# Reading a minibinder's interface with a GIY-YIG protein

The starting design is an 84-residue helical minibinder. Its first two helices and adjoining loops lie across strands and helices of the target, a GIY-YIG domain-containing protein from Alphaproteobacteria.

Target sequence: MSDALQKCDAPQDACFVYVLGCLHKGRTTTYVGWTNDVARRLARHNAGTGARSTRGRTWVLLHVETFATRNEAMSREWHLKRDRAFRKLLAQGVAALA

Starting design: MTEAERRARAERTIRLLTELFAKQAAGLREVARRHGPPDLSEAEREEKVRRVLRFQAEAKVRSQPLLLPEEKAELRRRFERIIQ

Every structure and outcome here is predicted, and none is measured. Each step makes replacements in the parent sequence, the best design so far. Target residues are labelled as such, and all others belong to the binder.

## Step 1

What happens with P37→D, K48→N and V52→I?

Result: The variant ranks far lower. In the parent, loop residue P37 touches target A98, while in helix 2, K48 hydrogen-bonds to the backbone of target A96 and V52 meets target G93 and L97. The variant has no reliable placement, so its contacts are unknown.

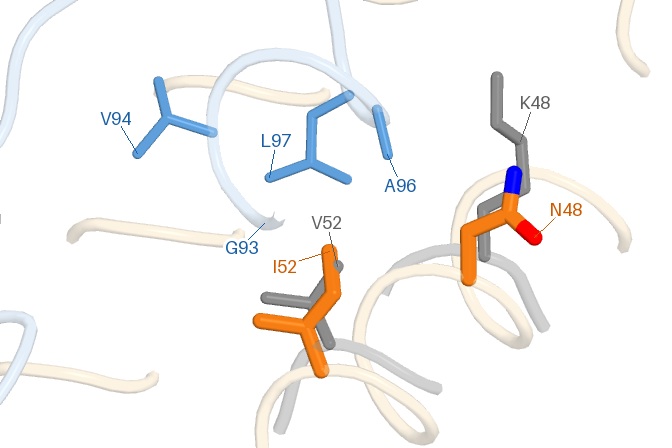
V52→I and K48→N near target G93, A96 and L97, with old side chains gray, new ones orange and target residues blue. Only one of the repeated predictions is pictured each time, with dashes for its possible hydrogen bonds; only those that persist from model to model count as bonds in the text.

## Step 2

How do R9→M, K48→M and V49→W fare?

Result: They rank far lower, with no dependable pose. R9 in helix 1 only grazes target A68, as V49 does target L97. Methionine cannot supply K48's hydrogen bond, which may contribute.

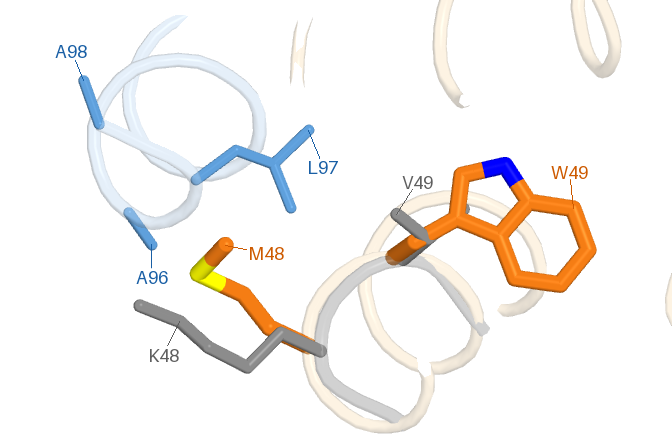
K48→M and V49→W overlaid on the parent pose, beside target A96, L97 and A98.

## Step 3

What follows from V52→A, F55→Y and Q64→V?

Result: This design ranks far lower, and its position is uncertain. The replacements shrink V52, add a hydroxyl where F55 meets target L89 and L90, and remove the amide of loop residue Q64, which hydrogen-bonds to target V64 and T66. Any could matter.

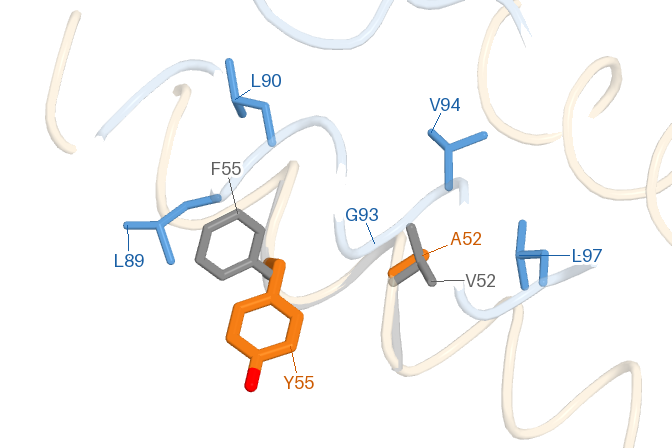
F55→Y and V52→A overlaid on the parent pose, near target L89, L90, G93 and L97.

## Step 4

What do the aromatics Q24→W, K60→W and Q64→Y do?

Result: Together they rank far lower. All three original residues hydrogen-bond to the backbone of the strand spanning target L61 to T66. Large rings may crowd it, though there is no trustworthy pose to inspect.

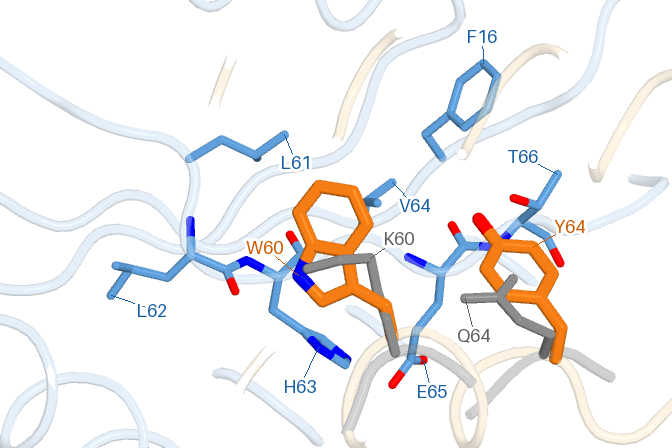
Q64→Y and K60→W overlaid on the parent pose, along target L61 to T66.

## Step 5

How does K48→S fare alone?

Result: It ranks far lower, with no reliable placement. Serine is probably too short to reach the backbone of target A96. Losing that bond could also help explain steps 1 and 2.

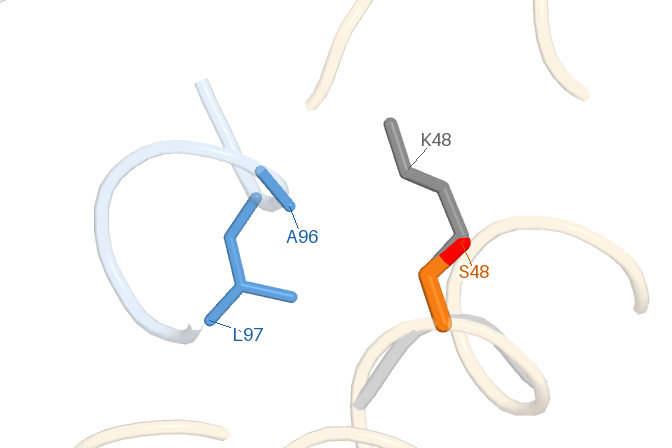
K48→S overlaid on the parent pose, beside target A96 and L97.

## Step 6

What does L28→S do in helix 1?

Result: Serine ranks lower. Leucine rests against target V60 and L97, whereas serine only brushes the latter, and the binder shifts. A small polar group seems a poor cover for this greasy patch.

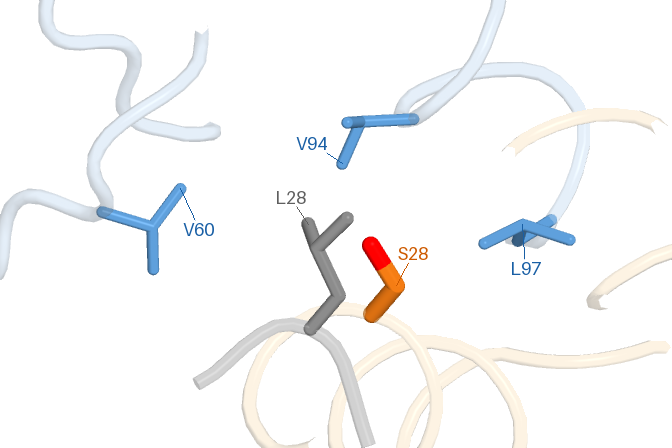
L28→S near target V60, V94 and L97.

## Step 7

Where do L17→I, L28→Y and F55→G leave the design?

Result: It ranks far lower, its pose unresolved. L17 makes only faint contact with target V64 and T66. Tyrosine enlarges position 28, while glycine removes F55's ring and may loosen helix 2, but these effects cannot be separated.

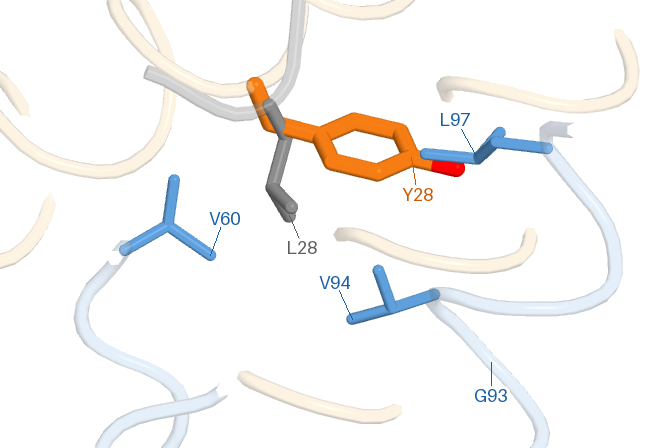
L28→Y overlaid on the parent pose, near target V60, V94 and L97.

## Step 8

What about L28→K?

Result: Lysine ranks far lower and yields no dependable pose. Burying a charge between target V60 and L97 is likely costly, consistent with a preference for a nonpolar side chain.

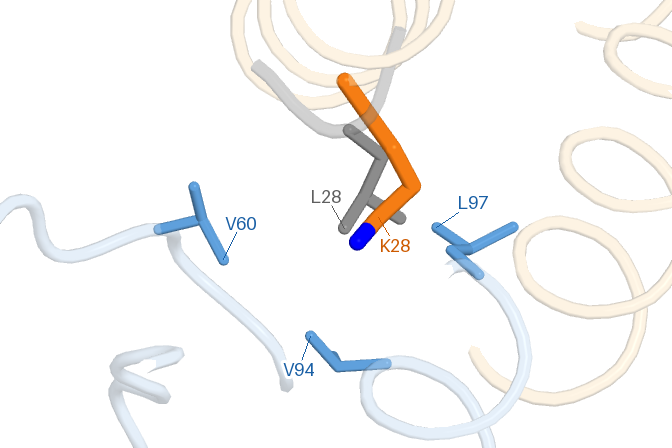
L28→K overlaid on the parent pose, beside target V60, V94 and L97.

## Step 9

How do Q24→F, R62→A and E74→R compare with the parent?

Result: The trio ranks far lower and cannot be placed reliably. Phenylalanine lacks the amide that Q24 offers target L61 and L62. Neither R62 in helix 2 nor E74 in helix 3 steadily touches the target, so any effect there may be indirect.

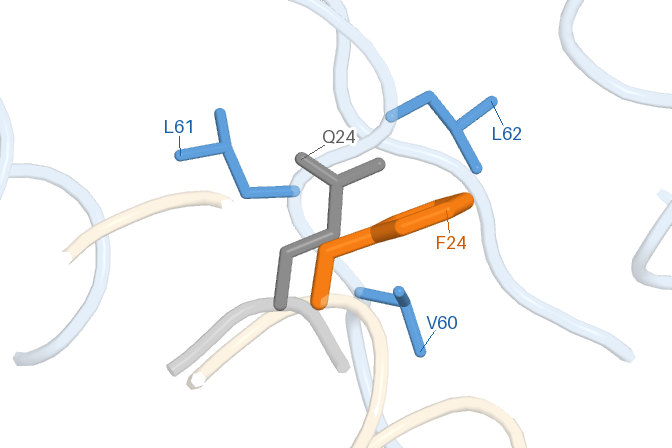
Q24→F near target V60, L61 and L62.

## Step 10

Does V31→M in helix 1 change the ranking?

Result: It ranks about level, and the parent keeps valine. Valine skims target L23, V60 and V94, while methionine settles against the last two. Closer packing brings no evident gain here.

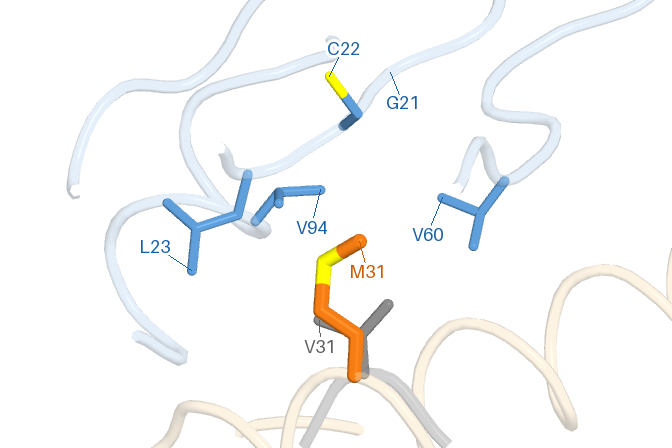
V31→M among target L23, V60 and V94.

## Step 11

What is the effect of K48→R?

Result: The ranking is essentially unchanged, and lysine stays. Arginine keeps the backbone bond to target A96, although F55 loses contact with target L90. A long, positively charged donor appears to suit this position.

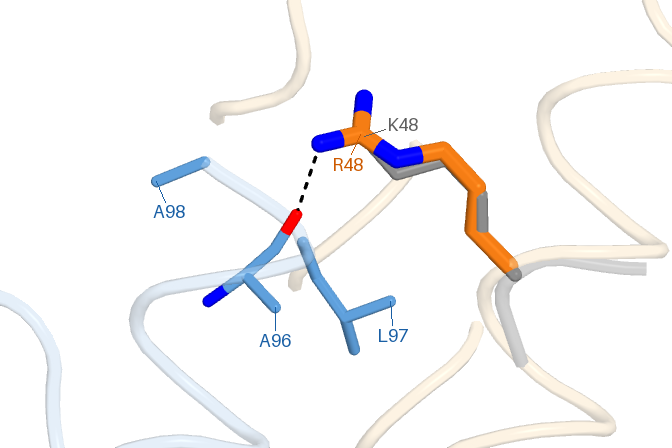
K48→R beside target A96, L97 and A98.

## Step 12

How does Q56→N in helix 2 turn out?

Result: The shorter amide ranks lower. Glutamine lightly touches target L62 and V94, and asparagine target L62 and L90, which explains little. Losses elsewhere may matter more: H35 leaves target L23, and V52 leaves target L97.

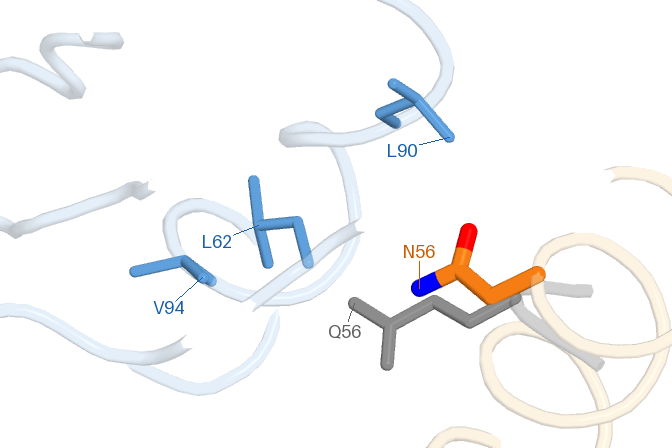
Q56→N near target L62, L90 and V94.

## Step 13

What comes of L16→G, G36→S and L66→F?

Result: The combination ranks far lower, without a credible pose. Glycine removes the helix 1 side chain that meets target F16. In the loops, G36 grazes target L97 and A98 and L66 lies against target T66 and F67, so added bulk could also contribute.

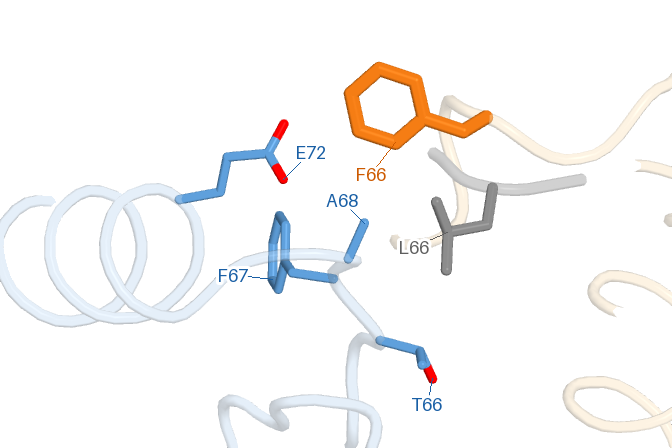
L66→F overlaid on the parent pose, near target T66, F67 and A68.

## Step 14

What does Q24→F do by itself?

Result: It ranks lower. The ring touches target L62 but gives up the backbone bonds to target L61 and L62. L28, V31 and Q56 gain contacts while H35 and F55 lose some, suggesting that the interface adjusts around the ring.

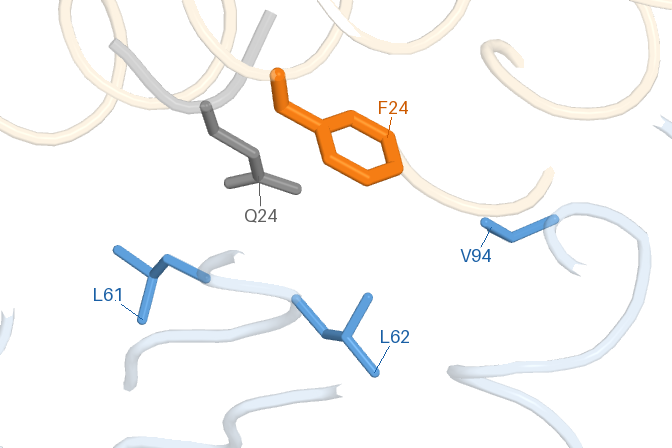
Q24→F beside target L61, L62 and V94.

## Step 15

How do T13→I, V52→M and P65→S fare?

Result: This set ranks lower. Position 13 loosens its contact with target T66, and position 52 trades target L97 for target L90, while V31 picks up target L97. Loop position 65 exchanges packing against target F67 for a backbone bond to target T66. No single cause is isolated.

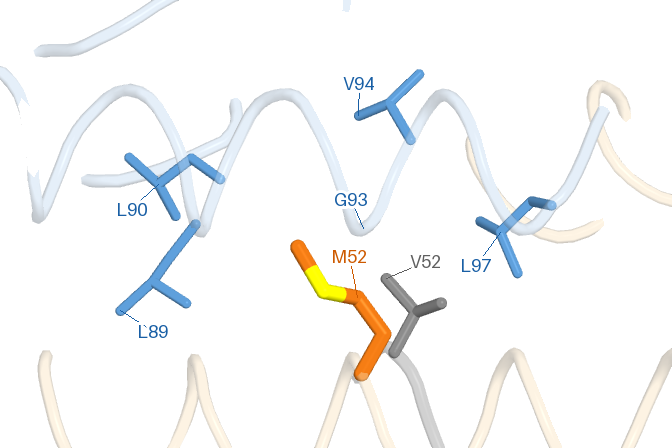
V52→M near target L90, G93 and L97.

## Step 16

What happens with R12→D, K23→L and G27→W in helix 1?

Result: They rank far lower, leaving the pose uncertain. R12 lies near target D9, which aspartate might repel, and K23 has no steady partner. G27 just reaches target V60, where tryptophan may lack room.

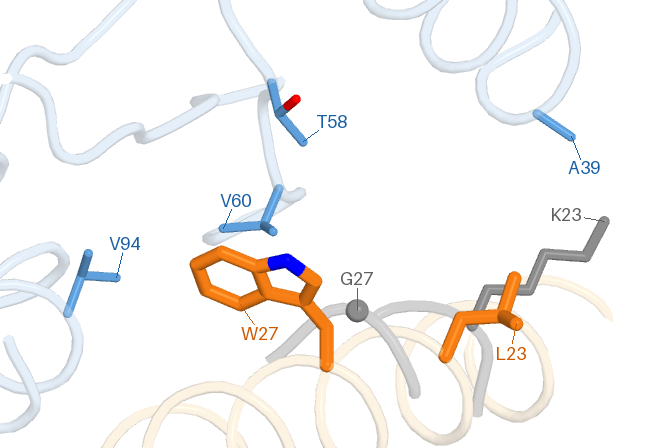
G27→W and K23→L near target A39, T58, V60 and V94.

## Step 17

What does Q24→A do by itself?

Result: Alanine ranks far higher and enters the parent sequence. It gives up glutamine's backbone bonds but still touches target L61, and Q56 now rests against target L62. Since phenylalanine also loses those bonds yet ranks lower, small size is the likely advantage, perhaps letting helix 1 sit more comfortably.

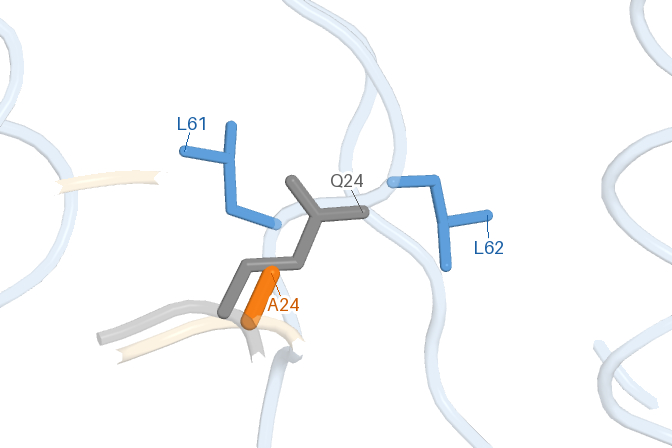
Q24→A beside target L61 and L62.

## Step 18

With A24 in place, how do H35→N, A59→R and K60→I fare?

Result: They rank higher and are all carried forward. Position 35 still touches target L23 and A98, and position 59 target F86. Isoleucine loses lysine's backbone bond to target L62 but stays against target H63 and V64. Elsewhere, L28 leaves target V60 and F55 leaves target L90. These contacts do not explain the gain, and no replacement earns individual credit.

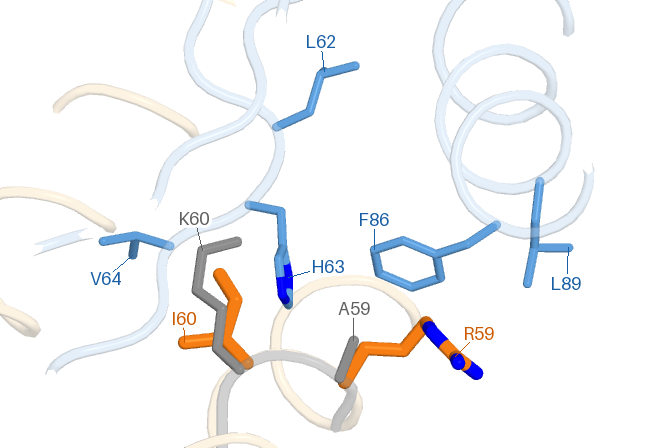
K60→I and A59→R near target L62, H63, V64 and F86.

## The final design and what the target favors

The best design carries Q24→A, H35→N, A59→R and K60→I. It ranks far higher than the start, with a confidently predicted interface.

Final sequence: MTEAERRARAERTIRLLTELFAKAAAGLREVARRNGPPDLSEAEREEKVRRVLRFQAERIVRSQPLLLPEEKAELRRRFERIIQ

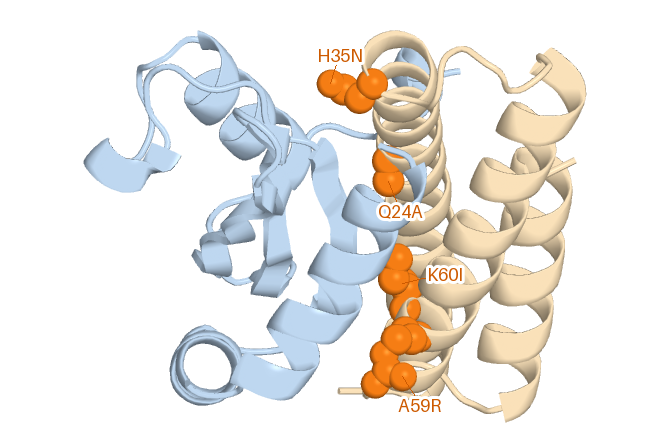
The whole final complex, with the target pale blue, the binder pale orange and side chains that differ from the start as orange spheres.

The predictions favor a largely nonpolar face with hydrogen bonds at either end. L16, L17 and L20 cover target F16, V64 and V38, respectively. L28, A32, V49 and V52 gather around target L97, and F55 meets target L89. In the loop, Q64 bonds to target V64 and T66, while P65 and L66 lie against target F67. Many of these positions change only in groups or not at all, so their individual importance is uncertain.

Single replacements give the clearest guidance. The predictions favor a small residue at 24, leucine at 28, glutamine over asparagine at 56, and lysine or arginine at 48 to reach the backbone of target A96. N35, R59 and I60 are favored as a set. The predictions argue against bulk at 24, polarity or charge at 28 and a short side chain at 48. They also caution against keeping a residue merely because it makes hydrogen bonds.